Nanobody mutants against a DUF6883 domain-containing protein from Imperialibacter

Target sequence: MKVIVEKEKITRYLLNTDHPDGSSKAYFFIKHGFQVNHWKAFENALLAHFEQFQSSNAQEITPFGLKYILTGYIETPNGESVLIKSVWFKEKEANFLKLVTAYPY

Starting nanobody (VHH), numbered sequentially along the chain: QVQLQESGGGLVQPGGSLRLSCAASGSTVRIGPMGWYRQAPGKQREQVATIAVAGFTNYADSVKGRFTISRDNAKNTVYLQMNSLKPEDTAVYYCNARLYLPGGREADSWGQGTQVTVSS

Co-folded model of the target and the binder:
Amino acid sequence: MKVIVEKEKITRYLLNTDHPDGSSKAYFFIKHGFQVNHWKAFENALLAHFEQFQSSNAQEITPFGLKYILTGYIETPNGESVLIKSVWFKEKEANFLKLVTAYPY
Amino acid sequence: QVQLQESGGGLVQPGGSLRLSCAASGSTVRIGPMGWYRQAPGKQREQVATIAVAGFTNYADSVKGRFTISRDNAKNTVYLQMNSLKPEDTAVYYCNARLYLPGGREADSWGQGTQVTVSS
Repeated sequence: MKVIVEKEKITRYLLNTDHPDGSSKAYFFIKHGFQVNHWKAFENALLAHFEQFQSSNAQEITPFGLKYILTGYIETPNGESVLIKSVWFKEKEANFLKLVTAYPY
Repeated sequence: QVQLQESGGGLVQPGGSLRLSCAASGSTVRIGPMGWYRQAPGKQREQVATIAVAGFTNYADSVKGRFTISRDNAKNTVYLQMNSLKPEDTAVYYCNARLYLPGGREADSWGQGTQVTVSS
């Protein structure tokens, strides 16, 4: 099963300080050294977080698919590891999980 | 419990090179960032270089451009390539691993150290 972090989720939401719903998340991640112009670094950190903590997930079945909620550390460019929650979603007929959101825990 | 085993230290002339290795073994805990610290006689232990699972690196200013840290995540092994060695690099080099523990806790594991001596 593929695990996907979309570029636009990072650039338009999680690292976008002007996003109406995500600005506090963006300030948090930027404070720890993530940069929108190096969005692949954040993608790699999120994928590593998923790989390390996927076995301790919580799952929710919905009419449209399966929601995964992970609690675990994300490694940051500043050398810190910080505890976050991340939410991932698999649509019913998809063969991949996509990141929905991530935030400090 | 995680055990860290360093190797690769020794005596080398100024301008020479050494490569340190450190393998982590044991334990079911998740291993996060790994790195190298050093301590010269009469001085405090200092960070030399660190590397995260995701590939982020940090170097002390005194070693930038001369030392390169890398890791093999499948083997939980970290490497330090040390080039253009100077007498001021003489120290005991310690491997460190950050451990992610249950309940959102973290701890450090340390190796026993390996001596690097840079002398004529």

All structures and shifts in binding described here came from computation, not from measurement.

Mutant 1. A54K/E106W was made on the starting design, the initial reference. In CDR2, Ala54 lay against the target's helical Ala45 and hydrogen-bonded through its backbone to target Glu75; in CDR3, Glu106 rested on target Tyr73. The mutant ranked lower and was dropped. It could not be placed reliably on the target. Lysine may have crowded the helix, or tryptophan may have been too large beside Tyr73, but the changes were not separated.

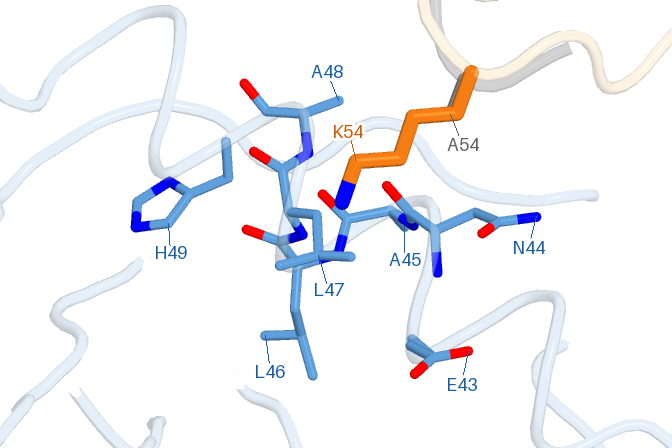
A54K laid onto the reference pose near target Asn44, Ala45 and Ala48, with the old side chain gray, the new one orange and target residues blue. Here and below, any dashes link polar atoms that lie close in one sampled model; the text follows the consensus of the predictions, so the two can differ.

Mutant 2. P33T/F56N changed Pro33 in CDR1, which touched target Glu75, and Phe56 in CDR2, whose ring sat among target Phe34, Ala41, Ala45, Glu75, Thr76 and Pro77. Predicted affinity was lower, and the reference stayed. No dependable binding mode emerged. A small polar asparagine would fill that largely nonpolar pocket poorly, although the threonine may also have contributed.

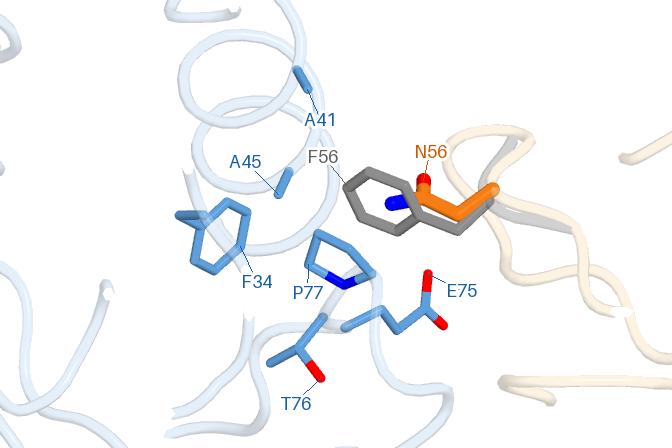
F56N laid onto the reference pose among target Phe34, Ala41, Ala45 and Pro77.

Mutant 3. F56Y alone added a hydroxyl to the ring in the same pocket. This mutant was predicted to bind more weakly and was set aside. Its position on the target was uncertain, so no new contacts could be read. The pocket may have had little room for a polar group at the ring's tip.

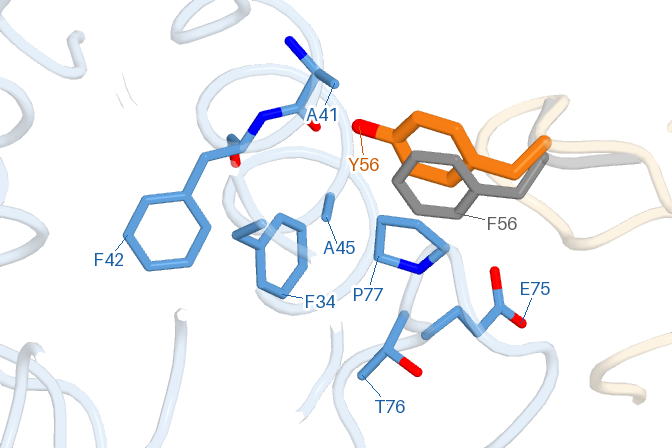
F56Y laid onto the reference pose near target Phe34, Ala41, Phe42 and Pro77.

Mutant 4. Y100F removed the hydroxyl from CDR3's Tyr100, which lay against target Gln52, Phe53, Tyr73 and Ser81 and hydrogen-bonded to Glu75 and Ser81. The change was expected to enhance affinity, and the mutant became the reference. Phe100 kept the packing without the hydrogen bonds. Elsewhere, the binder's Val53 and Ala54 gained contact with target Ala48 and Asn44, respectively, and its Arg30 switched a hydrogen bond from target Ser55 to Ser56. The hydroxyl's bonds perhaps had not repaid the cost of taking it out of water.

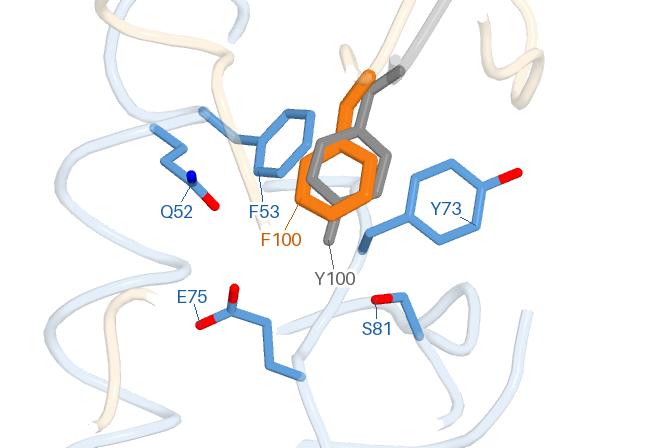
Y100F beside target Gln52, Phe53, Tyr73, Glu75 and Ser81.

Mutant 5. I31T/V53R altered CDR1's Ile31, whose backbone hydrogen-bonded to target Gln52, and CDR2's Val53, which touched target Ala48 and Glu75 and made a backbone hydrogen bond to the latter. The pair ranked much lower and was discarded. The model gave no trustworthy complex. Either new residue could in principle have kept its backbone bond, so arginine's bulk or the loss of nonpolar side chains supporting the loops seemed likelier causes.

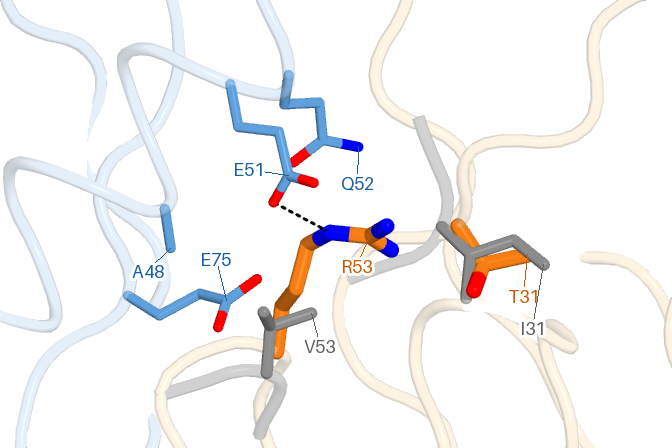
I31T/V53R near target Ala48, Glu51, Gln52 and Glu75.

Mutant 6. P33R/E106I replaced Pro33, by now only grazing target Glu75 and Ser81, and Glu106, which lay on target Tyr73. Predicted affinity was much higher, and both changes were carried forward. Arg33 hydrogen-bonded through its backbone to Glu75 and also bonded to the backbone of target Gly79, while Ile106 kept the Tyr73 contact. The binder gained hydrogen bonds from Asn58 to the target's Pro77 backbone, from Arg98 to Ser81 and from Arg30 to Ser55, though Val53 and Ala54 lost some packing. Replacing proline frees a backbone NH for bonding, and isoleucine probably suited an aromatic face better than glutamate did. Neither change could be credited alone.

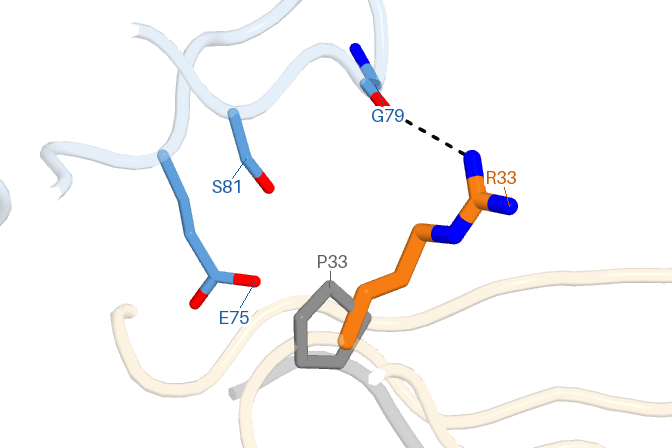
P33R with target Glu75, Gly79 and Ser81.

Mutant 7. F56Y was tried on the new reference, where Phe56 still occupied the pocket lined by target Phe34, Ala41, Ala45 and Pro77. It was expected to reduce affinity sharply and was not kept. Tyr56 retained most of the packing and hydrogen-bonded to the backbone of Ala41, but lost touch with target Glu75. The new bond apparently did not make up for burying a hydroxyl or shifting the ring.

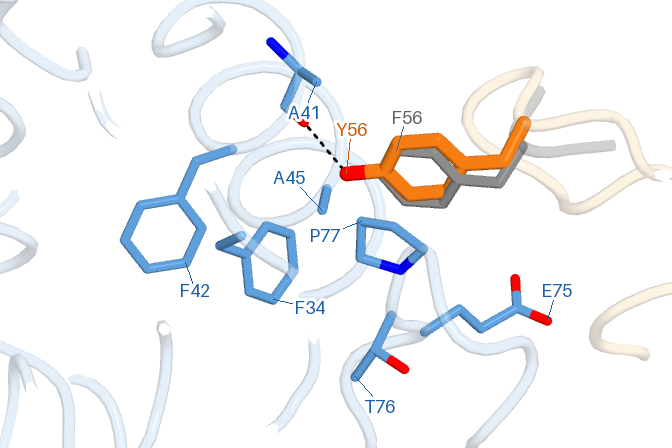
F56Y among target Phe34, Ala41, Ala45, Glu75 and Pro77.

Mutant 8. R30L/R105G removed an arginine from each of CDR1 and CDR3. Arg30 lay against target Gln52 and Phe53 and hydrogen-bonded to the Gln52 backbone and to Ser55, whereas Arg105 only brushed target Tyr73. Predicted affinity was essentially unchanged, so the reference stood. Leu30 kept the packing without the hydrogen bonds, and Gly105 took over a backbone bond to Tyr73 from the binder's Gly104. Unless the changes offset each other, nonpolar contact seemed to be enough at position 30.

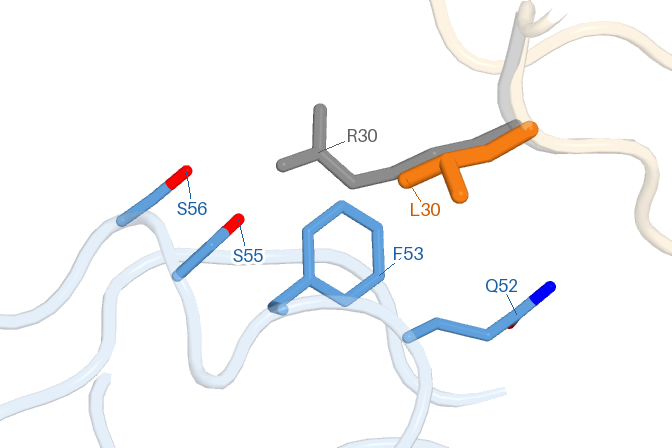
R30L near target Gln52, Phe53, Ser55 and Ser56.

Mutant 9. F100L put a branched aliphatic side chain in place of the ring that touched target Phe53, Tyr73, Glu75 and Ser81. The mutant ranked far lower, and Phe100 was retained. No well-defined complex was obtained. Leucine is also nonpolar, so the site probably needed the size and flat face of a ring against the target's aromatic residues.

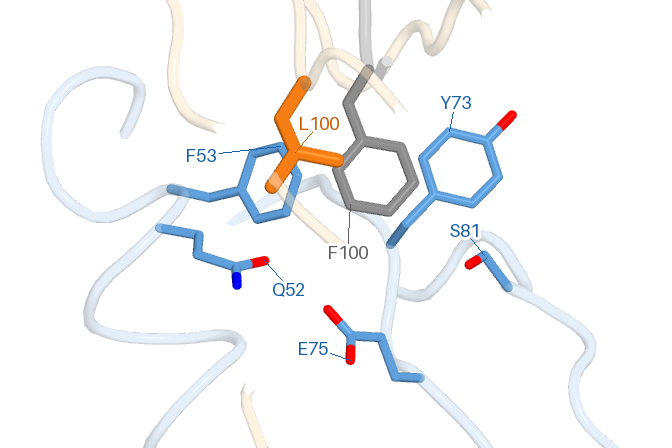
F100L near target Phe53, Tyr73, Glu75 and Ser81.

Mutant 10. F56L made the same substitution in CDR2, where Phe56 spanned target Phe34, the helix bearing Ala41 and Ala45, and the stretch from Glu75 to Pro77. Much weaker binding was predicted, and the change was rejected. The binder's placement was again unresolved. Leucine likely could not reach all the walls of the pocket.

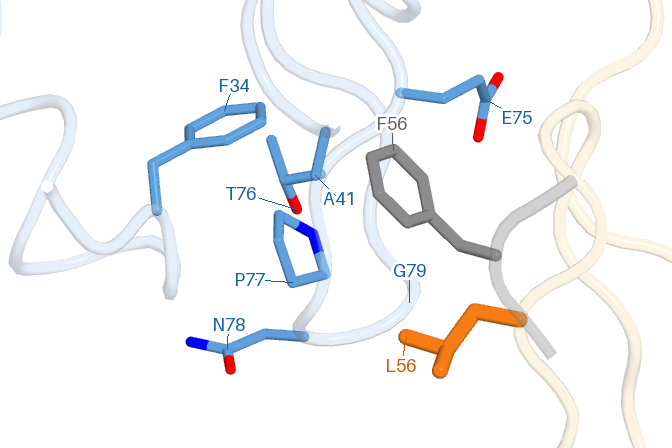
F56L near target Phe34, Ala41, Thr76 and Pro77.

Mutant 11. F100L/G104Y combined removal of the Phe100 ring, next to target Phe53 and Tyr73, with a change to Gly104, whose backbone hydrogen-bonded to Tyr73. Predicted affinity fell steeply, leaving the reference in place. Tyr104 kept the backbone bond and lay against target Thr71, Tyr73 and Leu83, but Leu100 touched only Phe53 and Tyr73, no longer reaching Glu75 or Ser81. Given mutant 9, the leucine was the likelier cause, and the added contacts at 104 did not rescue it.

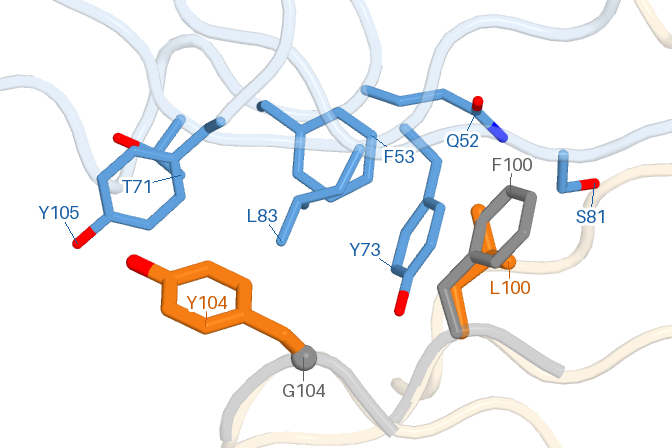
F100L/G104Y with target Phe53, Thr71, Tyr73, Ser81 and Leu83.

Mutant 12. R98K kept the positive charge of CDR3's Arg98, which hydrogen-bonded to target Ser81 and the Gly79 backbone. The mutant was predicted to bind far more weakly and was abandoned. Lys98 made no persistent contact with the target. The binder's Arg33 moved its hydrogen bond from the backbone of Gly79 to that of Thr76, and the bonds from Asn58 to Pro77 and Arg30 to Ser55 disappeared. Arginine's longer reach and multiple donors, more than its charge, appeared to hold this network together.

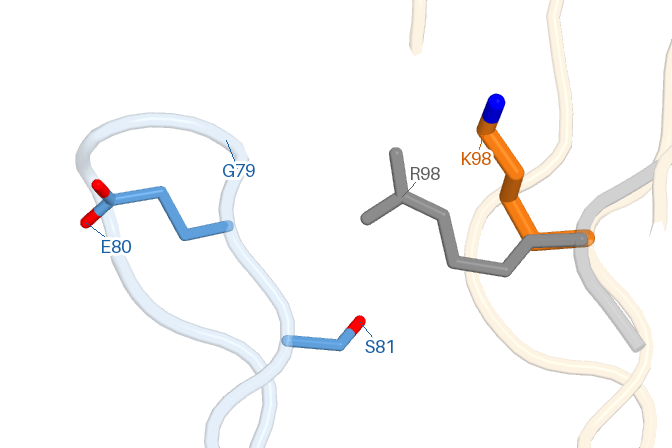
R98K beside target Gly79, Glu80 and Ser81.

Mutant 13. G32N/N58V changed CDR1's Gly32, in marginal contact with target Gln52 and Glu75, and CDR2's Asn58, which hydrogen-bonded to the backbone of target Pro77. It ranked well below the reference and went no further. The modelled complex was too uncertain to interpret. Valine's side chain cannot make that bond, and replacing glycine may have strained CDR1; either could have been responsible.

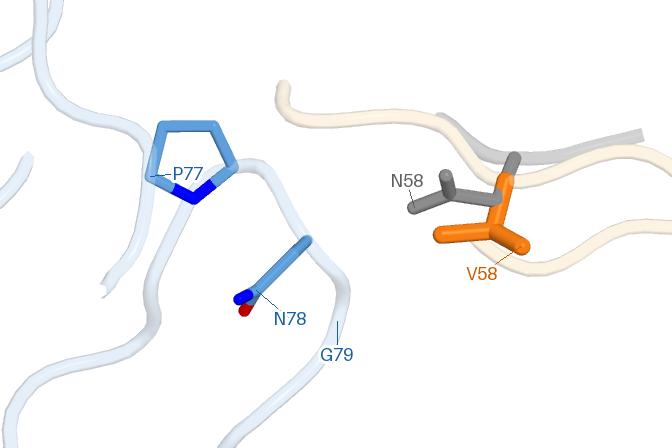
N58V near target Pro77, Asn78 and Gly79.

Mutant 14. R30I/G104P replaced Arg30, which touched target Gln52 and Phe53 and hydrogen-bonded to Gln52 and Ser55, and Gly104, with its backbone bond to target Tyr73. The mutant was predicted to bind more tightly and became the reference. Ile30, like leucine earlier, kept only the packing. Pro104 lay against target Tyr73 and Leu83, and the backbone bond to Tyr73 passed to the binder's Arg105. Proline may have added nonpolar contact while stiffening CDR3, though its share could not be separated from isoleucine's.

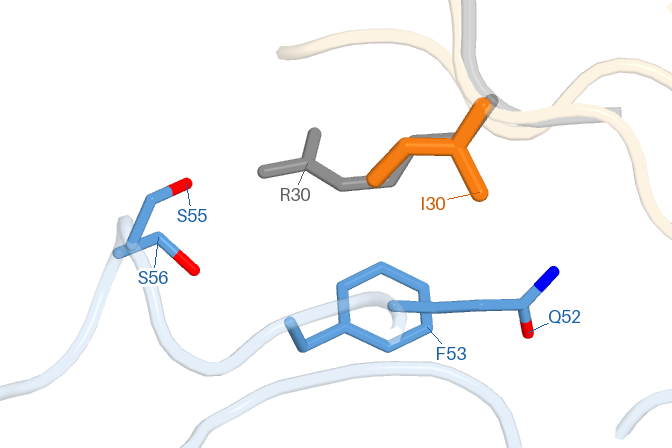
R30I near target Gln52, Phe53, Ser55 and Ser56.

Mutant 15. F56H/R105Y changed Phe56, in its pocket between target Phe34, Ala45 and Pro77, and Arg105, whose backbone now bonded to target Tyr73. A large reduction in affinity was expected, and neither change was adopted. His56 touched only Ala41 and Pro77. Tyr105 scarcely met Tyr73, and the binder's Pro104 took over the backbone bond but lost its packing against Tyr73 and Leu83. A smaller, more polar ring probably underfilled the pocket, in line with the other changes at 56, but the CDR3 shift may also have mattered.

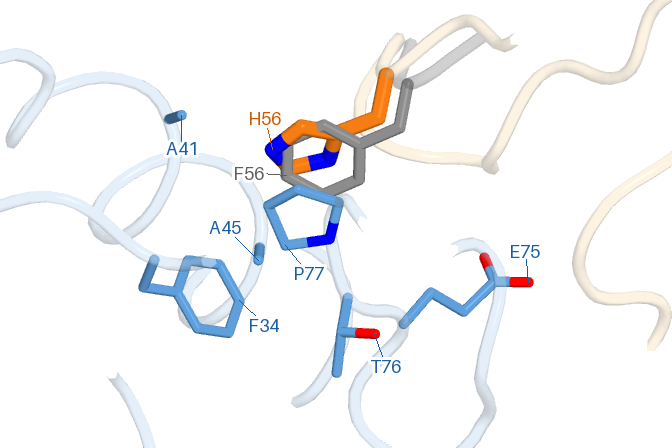
F56H among target Phe34, Ala41, Ala45 and Pro77.

Mutant 16. R98N/I106F altered Arg98, hydrogen-bonded to target Gly79 and Ser81, and Ile106, which rested on target Tyr73. Predicted affinity was far lower, and the reference was kept. No reliable arrangement of the two proteins was found. Asparagine is even shorter than the lysine of mutant 12 and probably could not reach the target, so the effect of Phe106 remained unknown.

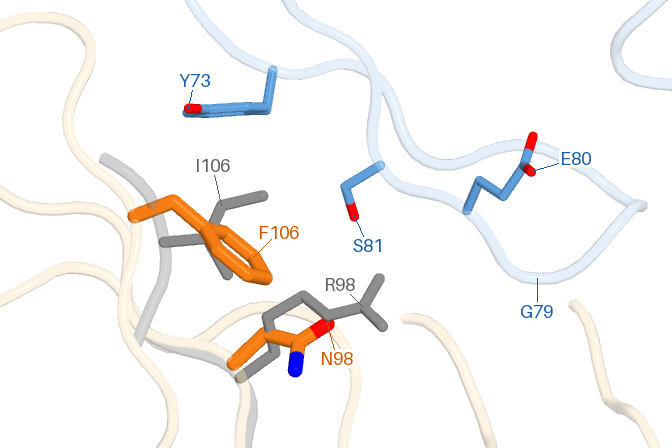
R98N/I106F near target Tyr73, Gly79, Glu80 and Ser81.

The best design was mutant 14, carrying R30I/P33R/Y100F/G104P/E106I. It ranked far higher than the start, and its interface was predicted with confidence.

Final sequence: QVQLQESGGGLVQPGGSLRLSCAASGSTVIIGRMGWYRQAPGKQREQVATIAVAGFTNYADSVKGRFTISRDNAKNTVYLQMNSLKPEDTAVYYCNARLFLPGPRIADSWGQGTQVTVSS

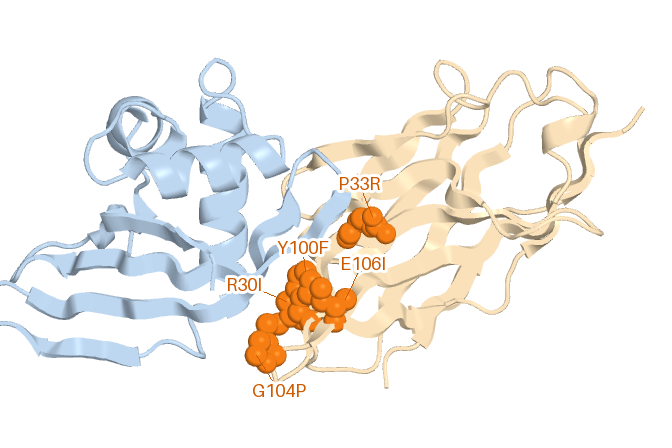
The whole final complex, with the target pale blue, the binder pale orange and the side chains that differ from the start as orange spheres.

For this target, the predictions favored phenylalanine at binder position 56, in the pocket formed by target Phe34, Ala41, Ala45 and Pro77, and at position 100, against target Phe53 and Tyr73. Tyrosine and leucine ranked lower at both, as did the mutants carrying histidine or asparagine at 56. Along the target's stretch from Glu75 to Ser81, they favored hydrogen bonding, with arginine at 98, where lysine was no substitute, and the binder's Arg33, Asn58 and Val53 backbone alongside it.

Around these, the preferred design had compact nonpolar side chains: Ile30 on target Gln52 and Phe53, Pro104 on Tyr73 and Leu83, and Ile106 on Tyr73. These and Arg33 came from paired changes, so their individual value was less certain, as was the apparent cost of long charged residues at binder positions 53 and 54. Above all, the predictions argued against shrinking either phenylalanine, shortening Arg98, or adding a hydroxyl to either ring, even where it formed a hydrogen bond.